Substitutions in a minibinder against a ribosomal subunit interface protein

The target is the ribosomal subunit interface protein from Candidatus Yanofskybacteria, possibly a single domain of it.

Target sequence: MKIIIYGKNIELTDSIKIYVNDKVGSTAKMLSDKDDKLAEARVEVGLPSKHHKSGEVFYAEINLSIGSKLFRANEKHIDLHSAIVQSVDELKRQLRKERDKELSKRRP

Starting binder sequence: MSRRLEEEIERAIRRLIRLLEEDPTDDQALIDLQMLVYAFRDYAAEHGGGAVERYREFERRFLEMLERRRRA

Backbone model:
Amino acid sequence: MKIIIYGKNIELTDSIKIYVNDKVGSTAKMLSDKDDKLAEARVEVGLPSKHHKSGEVFYAEINLSIGSKLFRANEKHIDLHSAIVQSVDELKRQLRKERDKELSKRRP
Amino acid sequence: MSRRLEEEIERAIRRLIRLLEEDPTDDQALIDLQMLVYAFRDYAAEHGGGAVERYREFERRFLEMLERRRRA
Repeated sequence: MKIIIYGKNIELTDSIKIYVNDKVGSTAKMLSDKDDKLAEARVEVGLPSKHHKSGEVFYAEINLSIGSKLFRANEKHIDLHSAIVQSVDELKRQLRKERDKELSKRRP
Repeated sequence: MSRRLEEEIERAIRRLIRLLEEDPTDDQALIDLQMLVYAFRDYAAEHGGGAVERYREFERRFLEMLERRRRA
């Protein structure tokens, strides 16, 4: 799986890259070897504006492509860690749904 | 998570704690520290034992840095 990370209105530090690569990369376990080789995840993390204000929320958006299949998650939270985890969890839900759909085609 | 990556995370956590002890208002360092402490939590959950004790110490230090930030 190829992972490309963008920061918006935050510094994209090694710490953030480590965490995102670990969490988004964990979704590769849900893929076949073939799909893993095809997979590209584009991850954007950050804030809506350059000036962090009280009550402003972080977001994490994941666009995962596997050949012609596209999966998208976008979550917001008061801390960046939670936004990333929630987006990864939503992505995993979509991947499970896709796998279940494929299995039901094999069990008519 | 590999053992090599875990060791890098621990070193980075300690460095960030030192930075925040000197400047509690470094908001980027707080974001970075949170990221790494929670990455280490996942490692500790998989390995148990001494890793759990290290996680609890890192979490305690992170919460201290949040409180110092709030007061600053």

All structures and outcomes here are computed predictions, and none has been tested by experiment.

Q34L/D42E underperforms the starting design in silico. Both sites lie on the binder's second helix, where Gln34 hydrogen-bonds to target Asp79 and rests against His81, while binder Asp42 forms a salt bridge with target Lys23 close to the like-charged Asp22. The variant has no reliable pose. Leucine cannot make that hydrogen bond and glutamate keeps the negative charge, but their effects cannot be separated. The starting design remains the baseline.

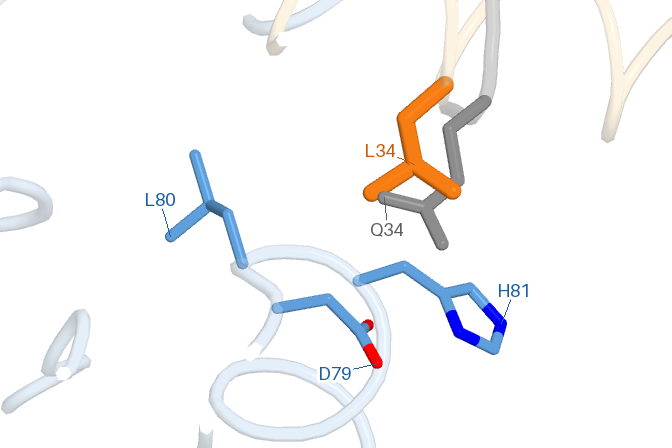
Q34L near target Asp79, Leu80 and His81, with the old side chain in gray, the new one in orange and target residues in blue. These views use one predicted model apiece and draw its polar contacts as dashes; the text goes by what most predictions agree on, which may be fewer bonds.

Q28A is disfavored by the calculation. Binder Gln28, on the second helix, lies against target Glu11 and Thr13 and hydrogen-bonds to the Glu11 backbone. With alanine, no dependable placement emerges, perhaps because a methyl group offers this loop neither the reach nor the polar tip of glutamine.

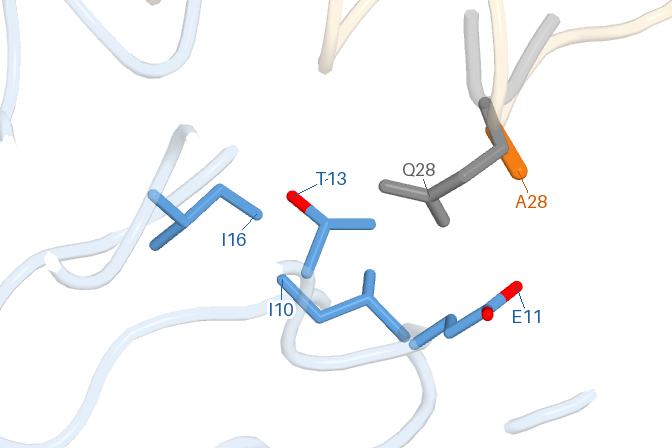
Q28A with target Ile10, Glu11, Thr13 and Ile16.

D32Y is predicted to diminish binding sharply. One helical turn along, binder Asp32 hydrogen-bonds to target Thr13 and sits against Thr13 and Ser15. The tyrosine variant cannot be placed with confidence. A short carboxylate suits these small hydroxyl-bearing residues, and an aromatic ring probably cannot reproduce its geometry.

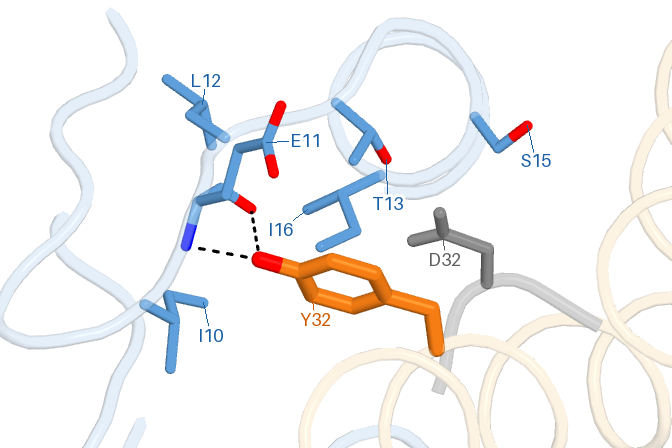
D32Y beside target Glu11, Thr13, Ser15 and their neighbors.

E7R/D42S outperforms the baseline in silico by a wide margin. Position 7, on the binder's first helix, has no lasting target contact as either residue. At binder position 42, serine trades the salt bridge for hydrogen bonds to target Asp22 and Lys23, and binder Met35 also gains contact with target Ser15. Relief of repulsion from Asp22 is a plausible cause, though this pair alone cannot assign the credit. Both substitutions are carried into the new baseline.

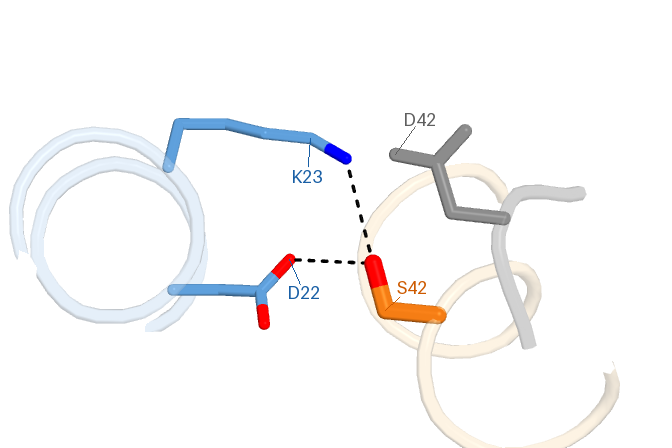
D42S with target Asp22 and Lys23.

I9M/L36F is far inferior by the score. In the baseline, Ile9 on the binder's first helix and Leu36 on its second both press against target Ile18, with Leu36 also touching Ser15. Met9 makes no stable contact, Phe36 keeps only Ser15, and the binder shifts, taking its Met35 away from target Leu80. Both replacements are hydrophobic, which suggests that shape matters around Ile18, although either could be responsible.

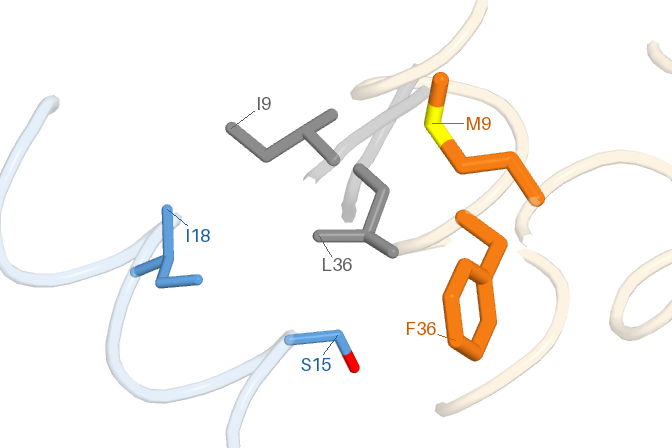
L36F and I9M with target Ser15 and Ile18.

M35F underperforms in silico. Binder Met35 sits at the center of the interface, among target Ser15, Ile16, Tyr19, Leu80 and His81. Phenylalanine keeps these neighbors and adds Ile84, but the binder moves toward target Leu47 and His52, and its Ile9 and Asp32 lose their holds on target Ile18 and Thr13. The rigid ring seems to fit only at the expense of surrounding contacts that flexible methionine allows.

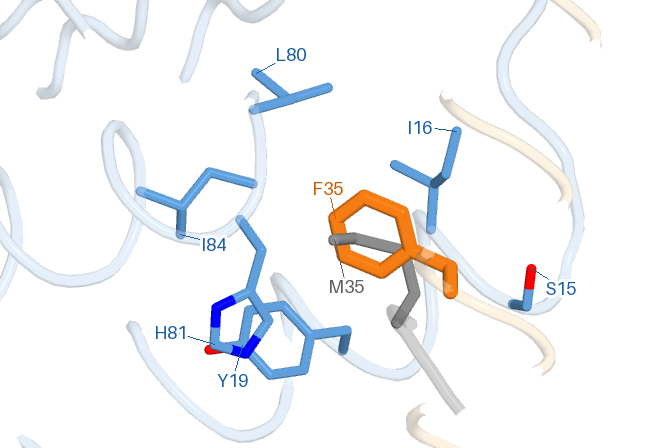
M35F among target Ser15, Ile16, Tyr19, Leu80, His81 and Ile84.

S42D is strongly disfavored by the calculation. Restoring the binder's aspartate recovers the salt bridge to target Lys23 but gives up serine's hydrogen bonding with Asp22, and binder Ile31, Gln34 and Leu36 each lose contact with a target neighbor. Because Arg7 stays in place, this variant isolates Ser42 as important to the earlier gain. A neutral hydroxyl can serve both an acid and a base, which likely suits this mixed-charge patch better.

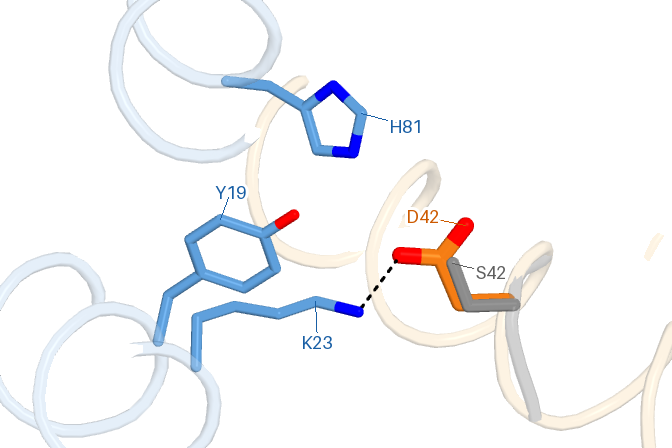
S42D with target Tyr19, Lys23 and His81, the old binder superposed on the new pose.

D32E is predicted to diminish binding. Glutamate still touches target Thr13 but loses the hydrogen bond to it and the contact with Ser15. The pose slides, and binder Ile9 and Leu36 both leave target Ile18. Since the charge is unchanged, the extra methylene probably puts the carboxylate in the wrong place, consistent with the earlier result for bulky tyrosine.

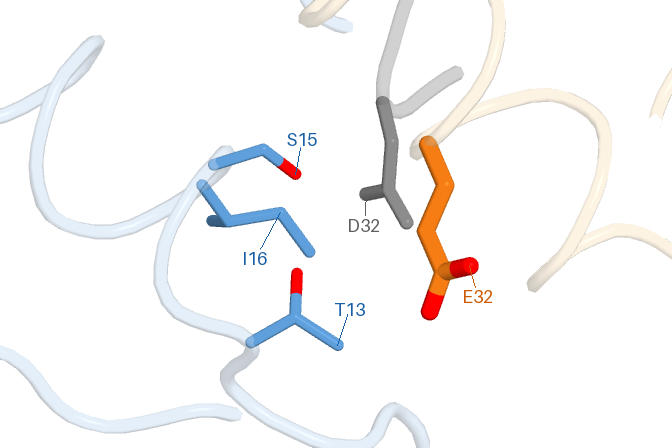
D32E with target Thr13, Ser15 and Ile16.

I9Q/A39F falls far below the baseline in silico. Polar Gln9 in the binder loses the contact that isoleucine makes with target Ile18. Binder Ala39, on the second helix, touches only target Tyr19, whereas Phe39 spreads to Ser15 and Ile18 as well. The binder shifts, however, weakening the contacts of its Asp32 and Met35 and bringing its Asp27 near target Glu56, a like charge. Lost hydrophobic packing, added bulk or both may be to blame.

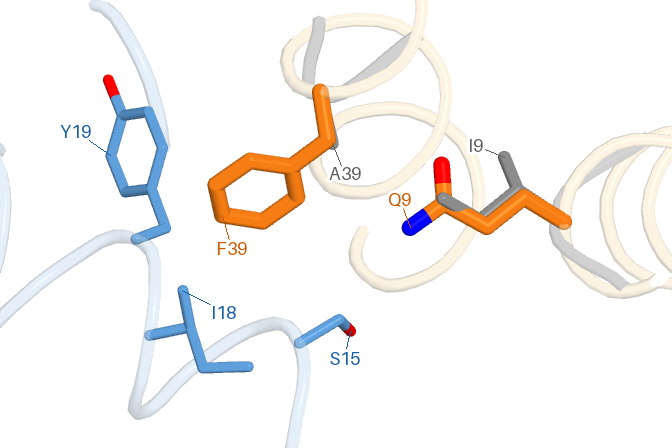
A39F and I9Q with target Ser15, Ile18 and Tyr19, the old binder superposed on the new pose.

Q28R is markedly inferior by the score. In the present baseline, binder Gln28 only grazes target Glu11, Thr13 and Ile16. Arginine settles against Thr13 without forming a salt bridge to Glu11, while binder Ile31 loses target Ile16 and binder Ala39 loses target Tyr19. A firmer contact at the edge appears to come at a cost to the hydrophobic center.

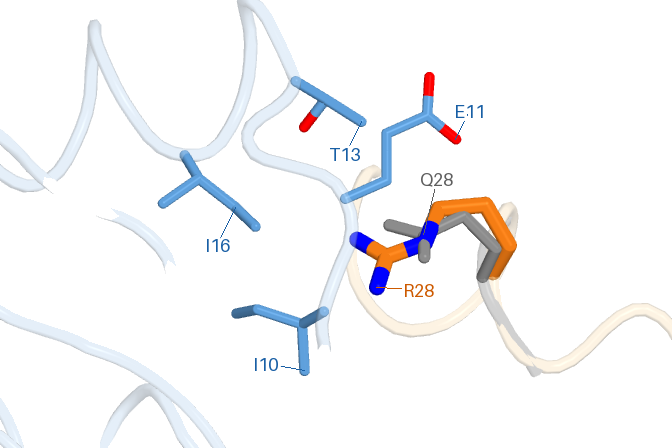
Q28R with target Ile10, Glu11, Thr13 and Ile16.

I31D/M35W is predicted to diminish binding greatly. Binder Ile31, on the second helix, nestles against target Ile16 and Phe58, next to the pocket that holds binder Met35. No trustworthy pose is found for the variant. A charge against nonpolar side chains is usually costly, and tryptophan is even larger than the phenylalanine already tried, so either substitution could plausibly disrupt the fit.

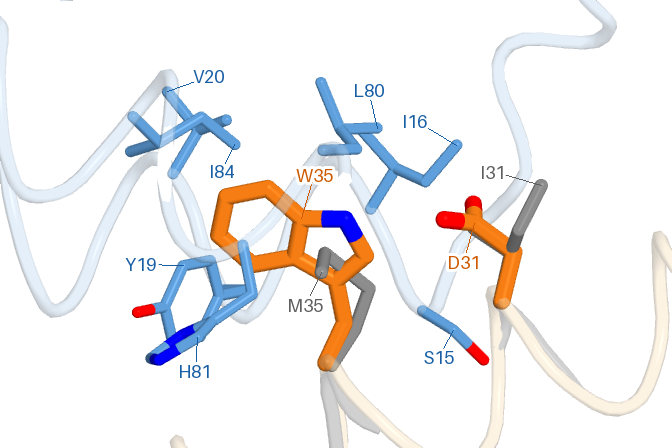
M35W and I31D near target Ile16, Tyr19, Leu80 and His81, the variant superposed on the earlier design's pose.

D32G/Q34N is heavily disfavored by the calculation. Binder Gly32 gives up aspartate's contacts with target Thr13 and Ser15. Binder Asn34 does more than the baseline's glutamine, which rests on target His81: it also touches Asp79 and hydrogen-bonds to the backbone of Leu80 and His81. Yet the pose changes, and binder Met35 loses target Ser15 and Ile16. Losing Asp32 is a likely cause, given the other variants there and glycine's poor helix propensity, but Asn34 is not tested alone.

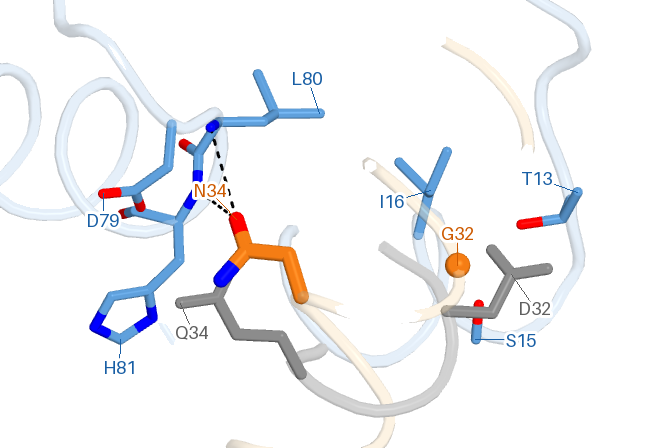
Q34N and D32G with target Thr13, Ser15, Ile16, Asp79, Leu80 and His81.

L36M/Y38F underperforms in silico by a large margin. Binder Met36 fails to keep leucine's contacts with target Ser15 and Ile18. Binder Tyr38, on the second helix, lies against target Tyr19 and His81, and phenylalanine retains only His81. The binder again drifts toward target Leu47 and His52, and its Asp32 loses the hydrogen bond to target Thr13. Both substitutions look conservative, but leucine's branching, tyrosine's hydroxyl or both seem to help hold the pose.

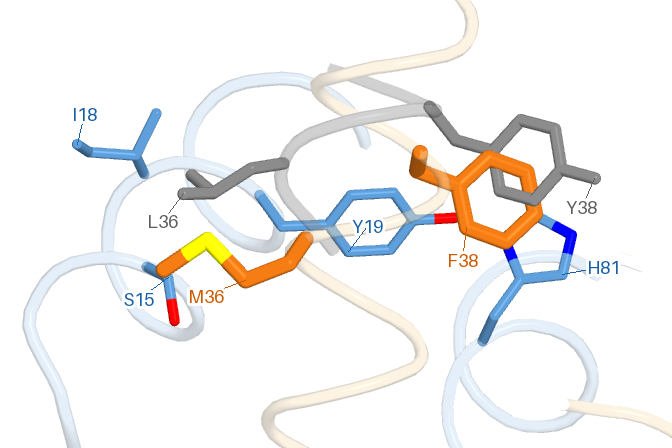
Y38F and L36M with target Ser15, Ile18, Tyr19 and His81.

Q28N is far inferior by the score. Asparagine keeps the binder's amide on a shorter side chain, and the complex no longer has a convincing pose. Alanine, arginine and asparagine have now all fared worse than glutamine, so its combination of length and neutral polarity may matter. Its faint baseline contacts with target Glu11, Thr13 and Ile16 do not explain so large an effect.

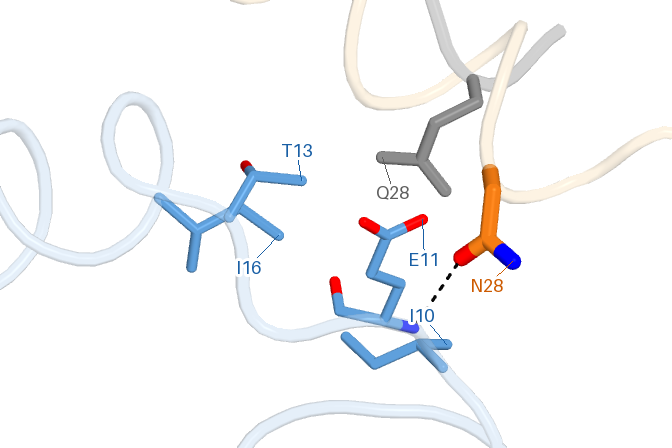
Q28N with target Ile10, Glu11, Thr13 and Ile16.

E8Y is predicted to boost binding. Glu8, on the binder's first helix, has no persistent target contact, whereas tyrosine reaches target Ile18, which binder Ile9 and Leu36 already touch. The ring probably covers more of this hydrophobic side chain without displacing an existing contact. Tyr8 joins Arg7 and Ser42 in the baseline.

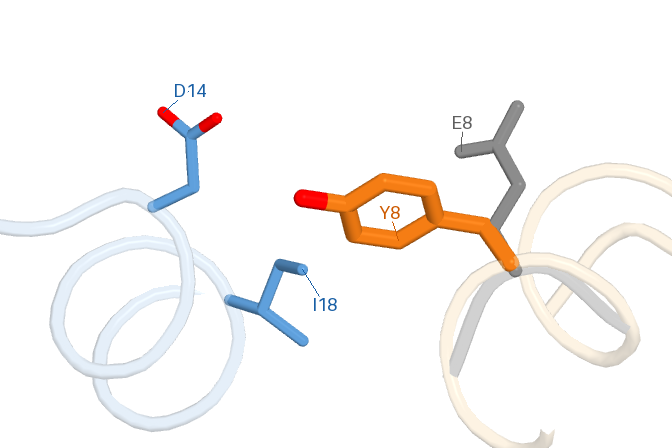
E8Y with target Asp14 and Ile18.

Y38G is disfavored by the calculation. Without its ring, binder position 38 loses target Tyr19 and only brushes His81. Binder Tyr8 gains a hydrogen bond to target Ser15, but binder Ile31 and Asp32 lose target Ile16 and Ser15, respectively. The likely costs are the missing aromatic surface and a less stable helix.

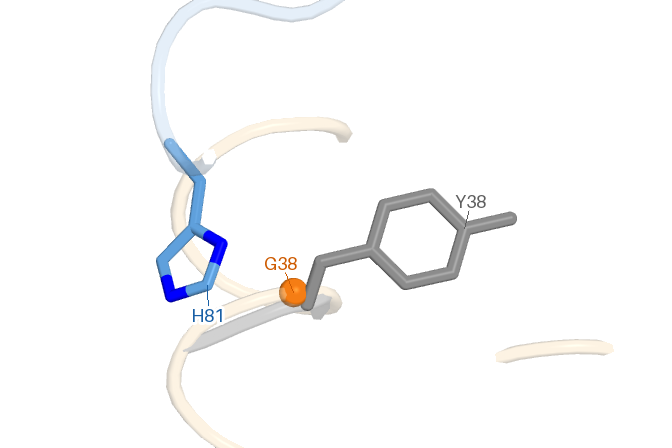
Y38G with target His81, the old binder superposed on the new pose.

I9V/R69H is about level with the baseline by the score. Binder Val9 keeps isoleucine's contact with target Ile18, and position 69, on the binder's third helix, has no regular target contact either way. Unlike methionine and glutamine, valine preserves a branched nonpolar shape at position 9, which may be why it is tolerated. Neither substitution is kept.

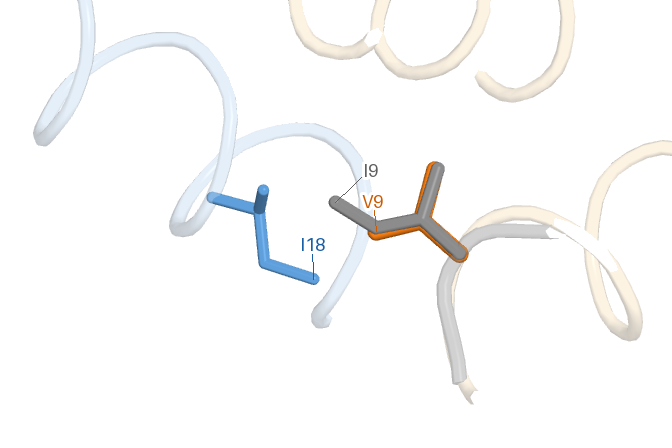
I9V with target Ile18.

R68A leaves predicted binding essentially unchanged. Neither arginine nor alanine at this site on the binder's third helix engages the target consistently, so there is little at the interface to gain or lose. The baseline stands.

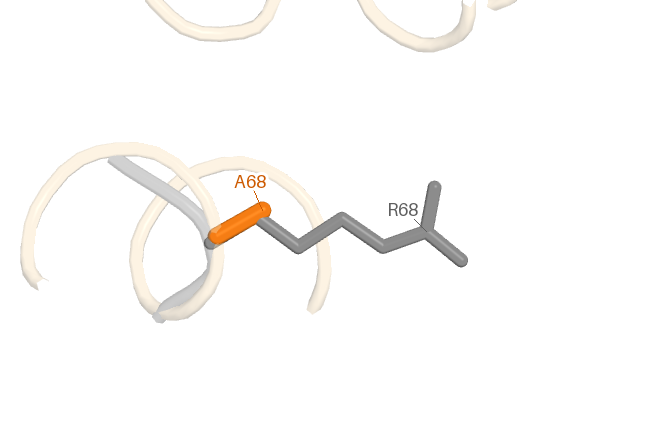
R68A, with no target residue close enough to be drawn.

The best design overall is E7R/E8Y/D42S, which far outperforms the start in silico and has a confidently predicted interface.

Final binder sequence: MSRRLERYIERAIRRLIRLLEEDPTDDQALIDLQMLVYAFRSYAAEHGGGAVERYREFERRFLEMLERRRRA

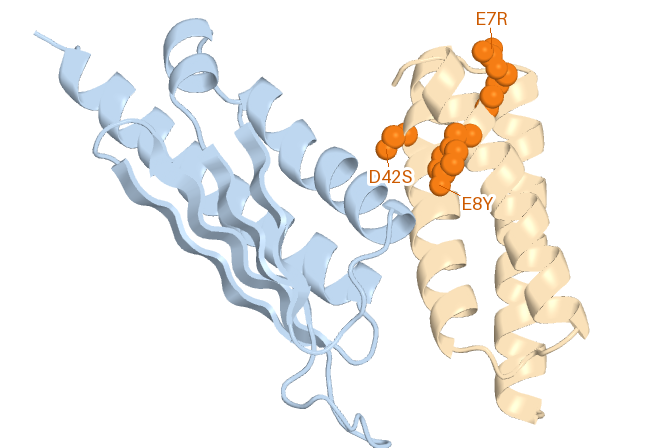
The final complex, with the target in pale blue, the binder in pale orange and the side chains that differ from the start as orange spheres.

The predictions favor a binder whose second helix carries a closely fitted hydrophobic center. That means flexible Met35 among target Ile16, Tyr19, Leu80 and His81, Ile31 against target Ile16 and Phe58, and aromatic Tyr38 with small Ala39 at target Tyr19. Target Ile18 is best covered by binder Leu5, Tyr8, Leu36 and a branched residue at position 9, either isoleucine or valine. The preferences at binder positions 31, 36 and 39 rest only on paired substitutions and are less certain.

Around that center, the calculations favor polar side chains of the right length: binder Asp32 for target Thr13 and Ser15, Gln28 near the target's Glu11 loop, and neutral Ser42 beside target Asp22 and Lys23. Binder Gln34 suits target Asp79 and His81, though it is never varied alone, and binder positions 68 and 69 appear tolerant. The things to avoid are an acid at binder position 42, large rings at 32 or 35, removal of the ring at 38, and new local contacts that pull the binder away from target Thr13, Ile16 and Ile18.